Q: The target is pyrimidine dimer DNA glycosylase: MRMWLVPPSHMCRKHLLGEHVELHMLLGTLKKGKSITGFLSGGLIDPCRMYKRHGELVREMERRGYAHNSPLTEEECTEALRDYDCSTAHIDINANALELRRRCRECARLIPPEAVQS

The starting minibinder is: NERVRLAARRLLADFFEYFYEKYGVTSAESILEAMSNFSDEEWEEFKNMFWSIAGDESPEVLRAFFEEFEEELEEDEEEEQ

Co-folded model of the target and the binder:
């Protein structure tokens, strides 16, 4: 599970759909009571951003005409996170943009060079 | 750890098999397409299946599973003709 937090318009179809699906999996993991410590310590997720990020991804999917049939509700996210300390997460968005450009040819075309800062 | 990697690959194989058997899809990208179109009922069926195969696995195995899936997703670009 990984939240890129890169502008959704800069992500190829695979990574856009991937992050969208993985947010549903993150909610499911939290509801099941499974540990997310490995994802937190790796800087991969910011669970308190889950609802807002899902909305951003869905908006871009709609703009591209991609289907999406399942809501991820604010109520579900709030309940799943009721005991979670939001101050424990950190995501380096610039590092994520660099990594997407490195691993993915399509994202490298979509992410302008000036969007990646040293 | 090799034991963790083998367990994660086992989960990934079962995950791909579910999508092949139920939706007739074989690539990581086509799996994401199917999941993006899931109804609430399809999500519940999938979650029941997923936790039946992954419910007893360690957090390290679960993390490794997602890393392996992401590698499959990114390798699909090399197989396009």
């Amino acid at each position: 599970m990984r939240m890129w937090l890169v502008p959704p318009s800069h992500m190829c179809r695979k990574h856009l759909l991937g992050e969208h699906v993985e947010l549903h999996m993150l909610l499911g993991t939290l509801k099941k009571g499974k540990s997310i410590t490995g994802f937190l310590s790796g800087g991969l997720i910011d669970p308190c951003r889950m609802y807002k990020r899902h909305g951003e991804l869905v908006r871009e999917m709609e703009r591209r005409g991609y289907a999406h049939n399942s809501p991820l509700t604010e109520e579900e996210c709030t309940e799943a996170l009721r005991d979670y300390d939001c101050s424990t997460a950190h995501i380096d968005i610039n590092a994520n943009a660099l990594e997407l450009r490195r691993r993915c040819r399509e994202c490298a075309r979509l992410i302008p060079p000036e969007a990646v800062q040293s | 750890n090799e034991r963790v990697r083998l367990a994660a690959r086992r989960l990934l194989a079962d995950f791909f098999e579910y999508f092949y058997e139920k939706y007739g899809v074989t690539s990581a990208e086509s799996i994401l397409e199917a999941m993006s179109n899931f109804s609430d009922e399809e999500w519940e069926e999938f979650k029941n299946m997923f936790w039946s195969i992954a419910g007893d696995e360690s957090p390290e195995v679960l993390r490794a599973f997602f890393e392996e899936f992401e590698e499959e997703l990114e390798e699909d670009e090399e197989e396009e003709q």

A: All structures and outcomes discussed here come from computation, not from experiment.

Q: What does N37A do in the binder's second helix?

A: It comes out ahead in the prediction and becomes the running best. Ala37 keeps the backbone hydrogen bond to target Asn69, so that bond does not need the asparagine side chain. Nearby, target Ser70 now pairs backbone to backbone with binder Phe38 and hydrogen-bonds to binder Asp40 instead of Trp43, a rearrangement that may explain the gain.

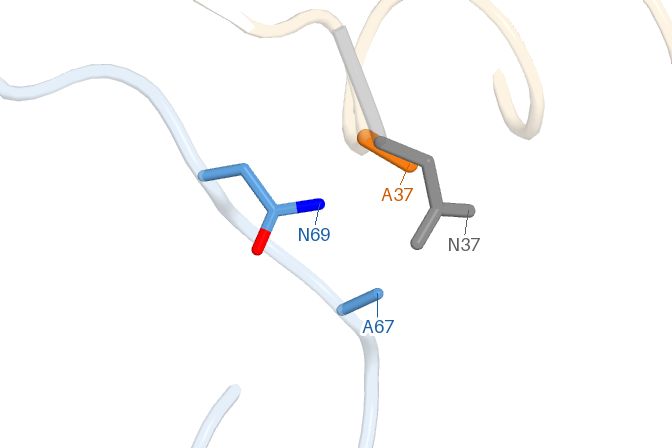
N37A beside target Ala67 and Asn69, with the old side chain gray, the new one orange and target residues blue. Throughout, dashed lines are the polar contacts of just the one model drawn; a bond that most other predictions lack is treated as absent in the text.

Q: And A37E at the same position?

A: That mutant falls far behind, so Ala37 stays. Glutamate keeps the bond to target Asn69 and touches target Ala67, while binder Glu29 gains a salt bridge to target Lys14. However, the backbone pairing with target Ser70 disappears, suggesting that it matters more than the added contacts.

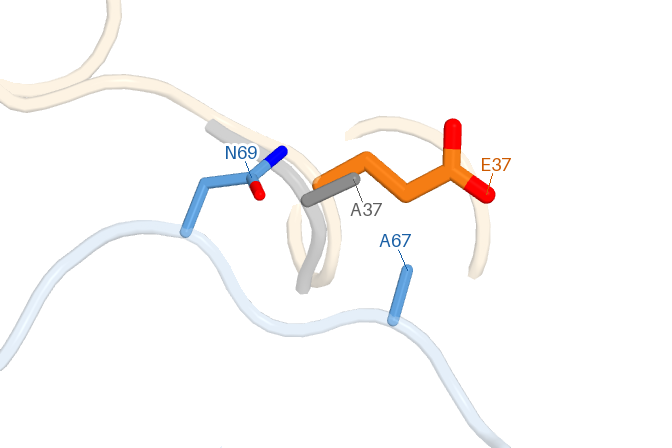
A37E with target Ala67 and Asn69.

Q: How does E29D/F46W fare, in the second and third helices?

A: It lands far behind and is dropped. Binder Glu29 normally forms a salt bridge with target Arg13, and binder Phe46 rests against target Met25. The mutant cannot be placed reliably on the target, and neither the shorter acid nor the larger ring can be blamed alone.

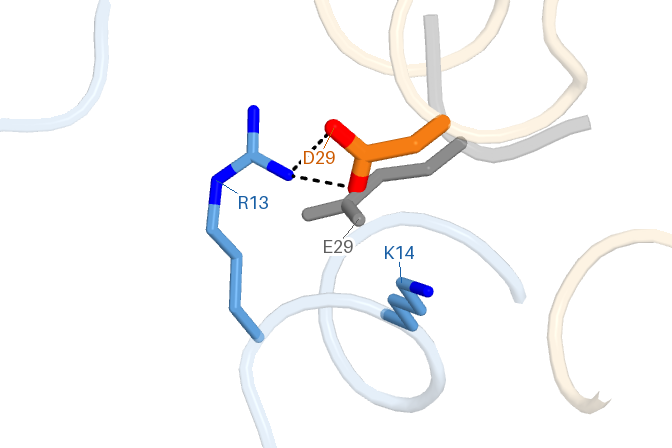
E29D with target Arg13 and Lys14.

Q: What about W43S in the third helix?

A: The prediction puts it far behind, and Trp43 is retained. The tryptophan lies against target His24, whereas the serine mutant has no dependable docking arrangement. A small polar group probably cannot replace that broad ring surface.

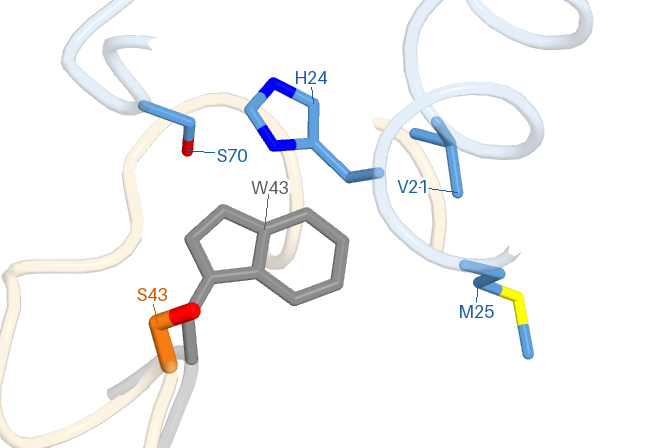
W43S with target Val21, His24, Met25 and Ser70.

Q: What happens with L32I/R63V, in the second and fourth helices?

A: The pair comes out ahead, and both substitutions carry forward. Ile32 covers target Leu17, Gly18 and Val21, as leucine does. Val63 trades arginine's hydrogen bond to the target Gly38 backbone for packing there, and still meets target Phe39. Binder Glu29 loses its salt bridge to target Arg13. Compact hydrophobic side chains may suit these patches, though their separate contributions are unknown.

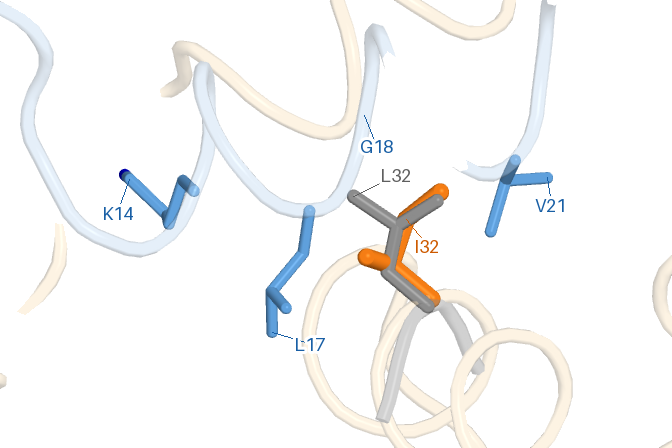
L32I with target Lys14, Leu17, Gly18 and Val21.

Q: And E70N in the fourth helix?

A: It comes out about level and is not adopted. Asparagine replaces a like-charge encounter with target Glu22 by a hydrogen bond. That looks chemically favorable, so the contacts do not explain the lack of gain.

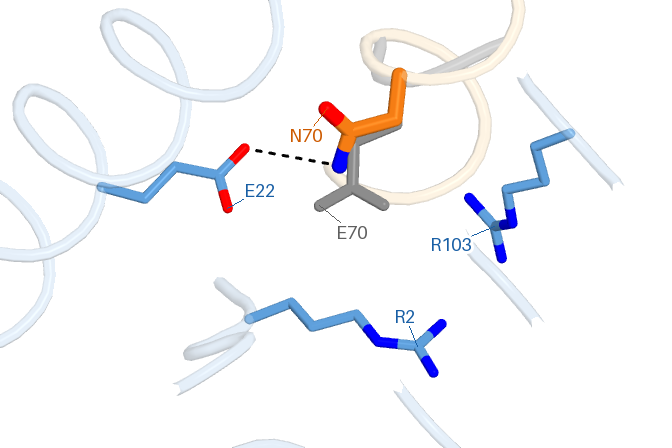
E70N with target Arg2, Glu22 and Arg103.

Q: What does F66A do, one helical turn earlier?

A: This mutant trails far behind and is discarded. Binder Phe66 nestles among target Met1, Glu22, Met25 and Phe39, and with alanine no trustworthy complex emerges. Removing the ring presumably leaves a gap between those residues.

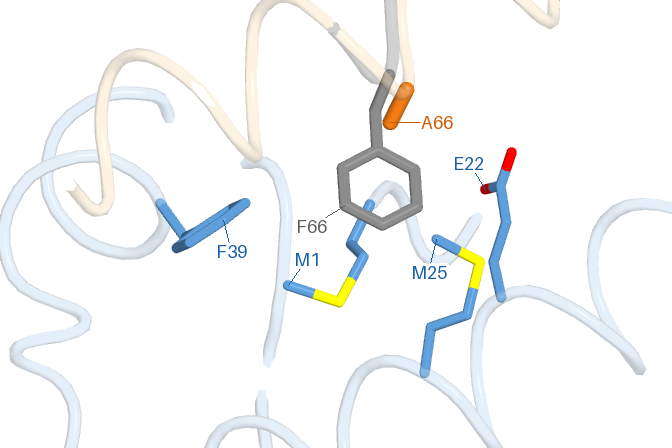
F66A with target Met1, Glu22, Met25 and Phe39.

Q: How about E80Y in the binder's tail?

A: It roughly ties with the running best, which stands. Neither side chain holds a lasting contact with the target, so the ring apparently has nothing to grip.

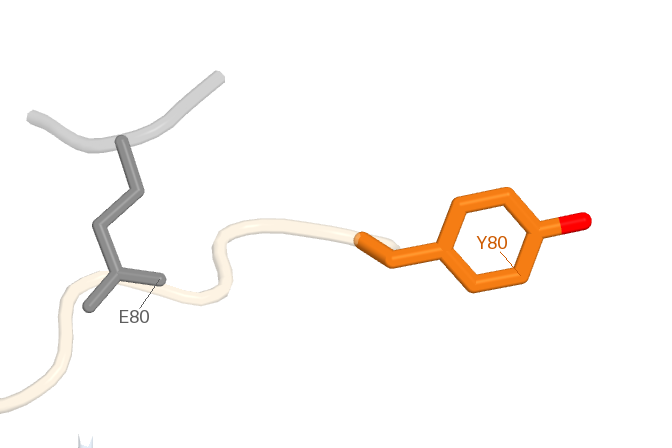
E80Y, with the old binder laid onto the new pose and no target residue close enough to draw.

Q: What about L62V in the fourth helix?

A: It comes out behind, so Leu62 remains. Both side chains touch target Phe39, but the shorter valine may fit less snugly, and it generally favors helices less than leucine does.

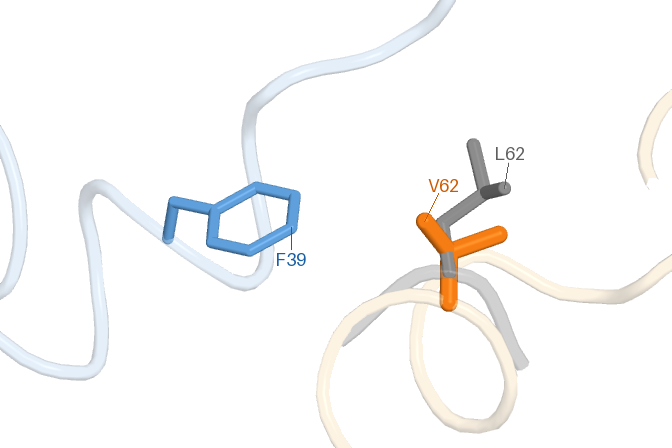
L62V with target Phe39.

Q: And P59S, near the start of that helix?

A: This substitution moves ahead and joins the running best. Serine preserves proline's contact with target Ser35 and adds a hydrogen bond to the backbone of target Gly38. Proline has no hydrogen to donate, so the new bond is a plausible source of the gain.

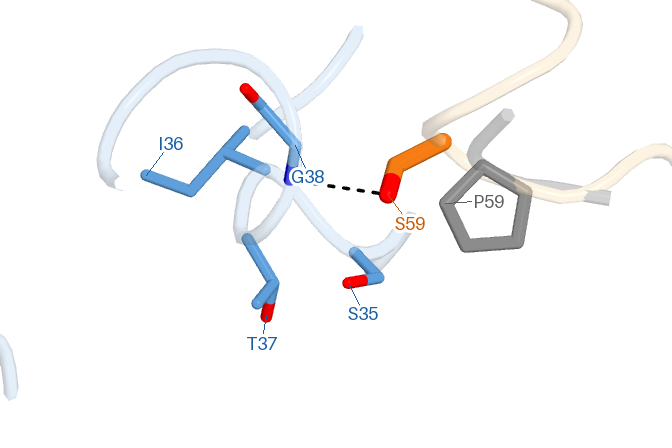
P59S with target Ser35, Ile36, Thr37 and Gly38.

Q: What does S39T do in the loop after the second helix?

A: The prediction is essentially unchanged, and the binder keeps Ser39. Either residue only grazes target Asn69 and Ser70, which seems to leave the extra methyl group little to do.

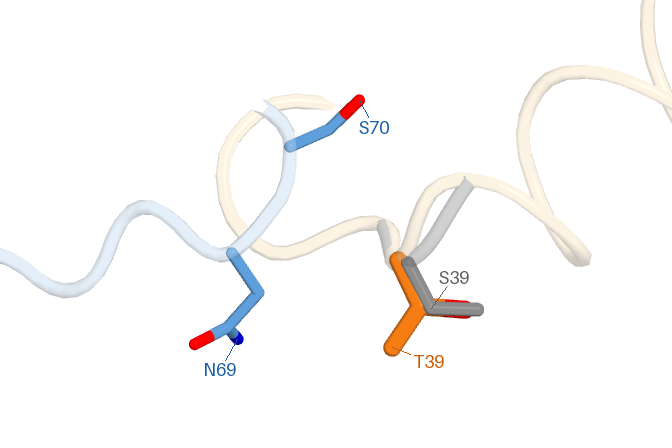
S39T with target Asn69 and Ser70.

Q: How does the combination S39T/F66H/E70R fare?

A: It comes out ahead, and all three substitutions are kept. Thr39 remains peripheral. His66 gives up packing against target Glu22 but still meets target Met1, Met25 and Phe39, adding a hydrogen bond to the Met1 backbone.

Arg70 turns repulsion from target Glu22 into a salt bridge and leans on target Arg2, although it now sits near the like charges of Arg2 and Arg103. Binder Glu67 takes over the salt bridge to target Arg103 from position 70, while binder Glu77 loses contact with target Cys104. Since S39T alone is level, the gain probably involves position 66, position 70 or both.

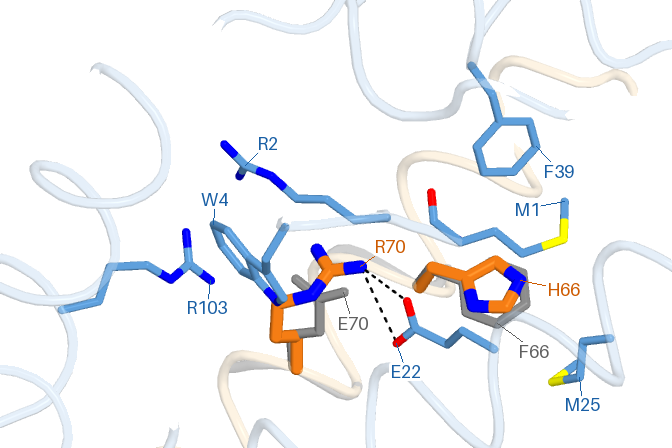
F66H/E70R with target Met1, Arg2, Glu22, Met25, Phe39 and Arg103.

Q: What about F38R/L62N, in that loop and the fourth helix?

A: The mutant drops far behind and is set aside. Arg38 merely brushes target Asn69 and Ser70, losing phenylalanine's backbone pairing. Binder Asp40 also loses its bond to target Ser70 and touches target Pro71 instead. Asn62 still meets target Phe39, but offers a polar amide to a hydrophobic ring. Either substitution could be responsible.

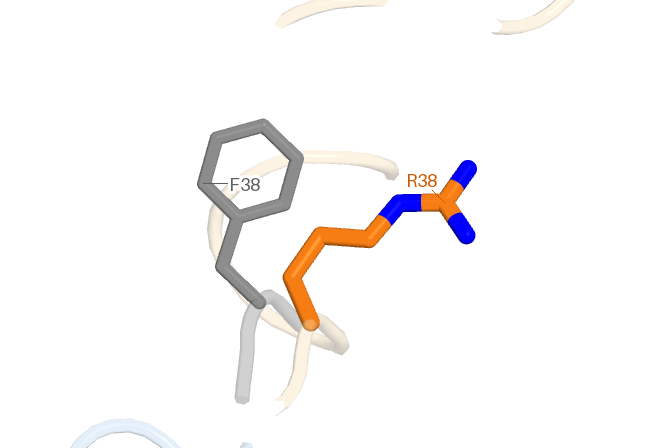
F38R, with no target residue near enough to draw.

Q: And E41K/F50Y in the third helix?

A: It finishes about even, so neither substitution is kept. Position 41 has no stable target contact with either charge, and Tyr50 lies against target Met25 as phenylalanine does. Packing elsewhere against target Gly18, Val21 and Gly28 thins without an evident cost.

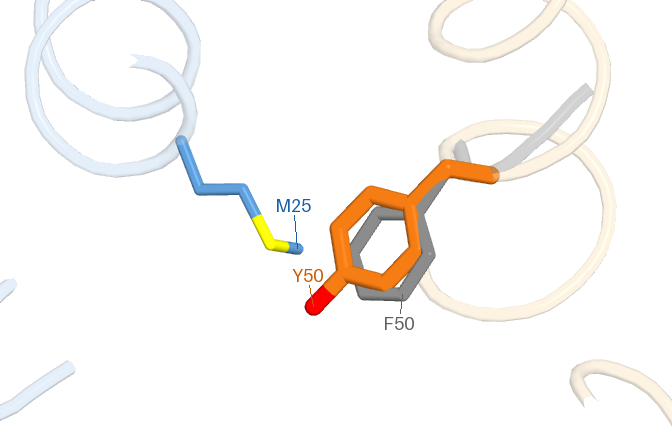
F50Y with target Met25.

Q: What happens with Y20E/E68L, in the first and fourth helices?

A: This pair is about level, leaving the running best in place. Neither position engages the target consistently, before or after. Binder Trp43 loses its contact with target Val21, apparently with little consequence.

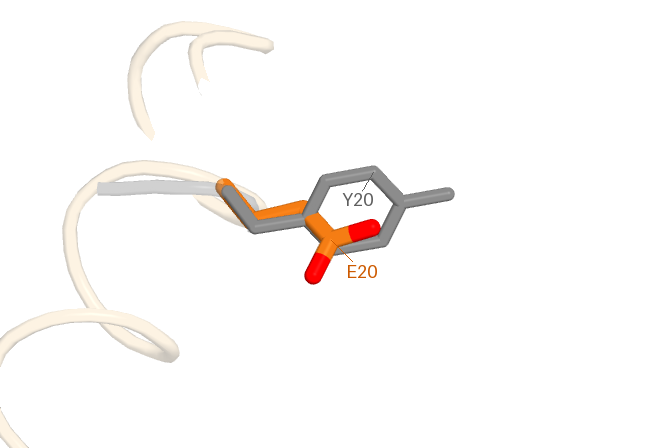
Y20E, with no target residue close enough to show.

Q: How does V63P fare in the fourth helix?

A: It falls behind, and Val63 stays. Proline keeps valine's contacts with target Gly38 and Phe39 but not the one with target Leu44. Binder Ser59 also loses its hold on target Ser35 and Gly38, suggesting that proline distorts this part of the helix.

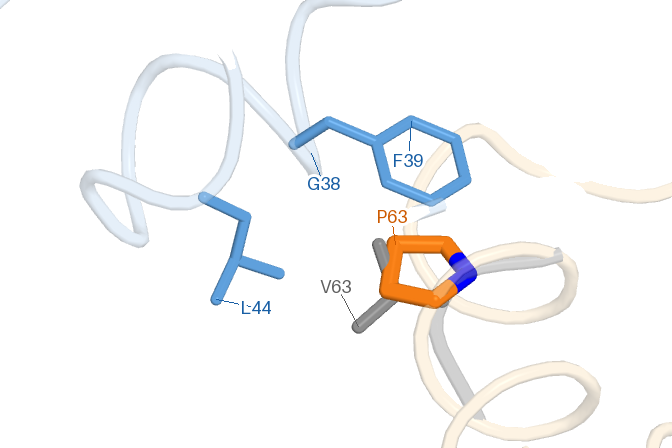
V63P with target Gly38, Phe39 and Leu44.

Q: And M49F in the third helix?

A: It comes out roughly level and is not carried forward. Neither residue settles against the target. Binder Glu57 gains a backbone hydrogen bond to target Lys34, while binder Trp43 slips off target Val21.

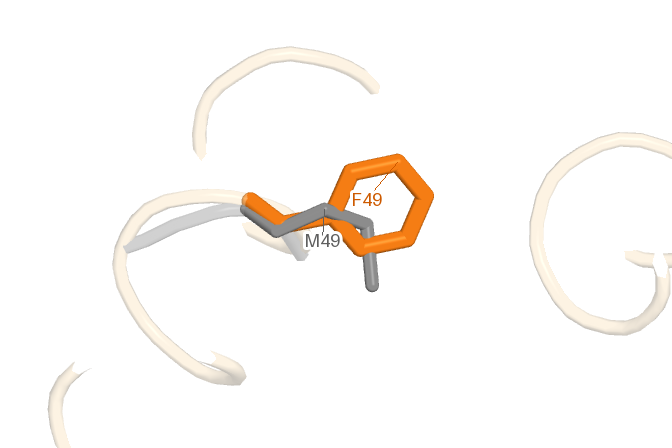
M49F, with no target residue near enough to show.

Q: Which design is best overall?

A: The one carrying L32I/N37A/S39T/P59S/R63V/F66H/E70R, which comes out far ahead of the start and has a confidently predicted interface: NERVRLAARRLLADFFEYFYEKYGVTSAESIIEAMSAFTDEEWEEFKNMFWSIAGDESSEVLVAFHEEFREELEEDEEEEQ

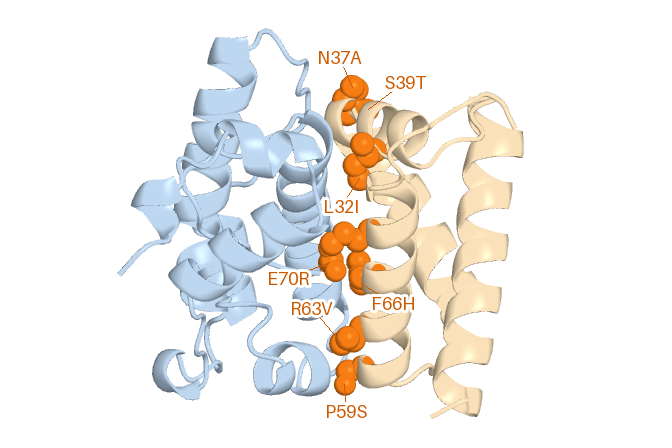
The whole final complex, with the target pale blue, the binder pale orange and side chains that differ from the start as orange spheres.

Q: What does this target want from a binder?

A: The predictions favor hydrophobic cover over target Val21, Met25 and Phe39. On the binder, that means an aliphatic residue at 32, tryptophan at 43, aromatic rings at 46 and 50, leucine at 62 and a compact residue such as valine at 63. Position 66 appears to need a ring, either phenylalanine or histidine.

Around that core, they favor small residues compatible with hydrogen bonds to the target backbone: alanine at 37, beside the pairing of binder Phe38 with target Ser70, and serine at 59, facing target Gly38. The best design also matches charges, with binder Arg70 against target Glu22, binder Glu33 against target Arg13, and binder Glu67 and Glu74 against target Arg103, though none of these pairs is shown to help by itself.

The predictions argue against stripping the rings from binder positions 43 or 66, shortening Leu62, or placing glutamate at 37 or proline at 63. Substitutions at positions that make little contact with the target bring no clear predicted benefit.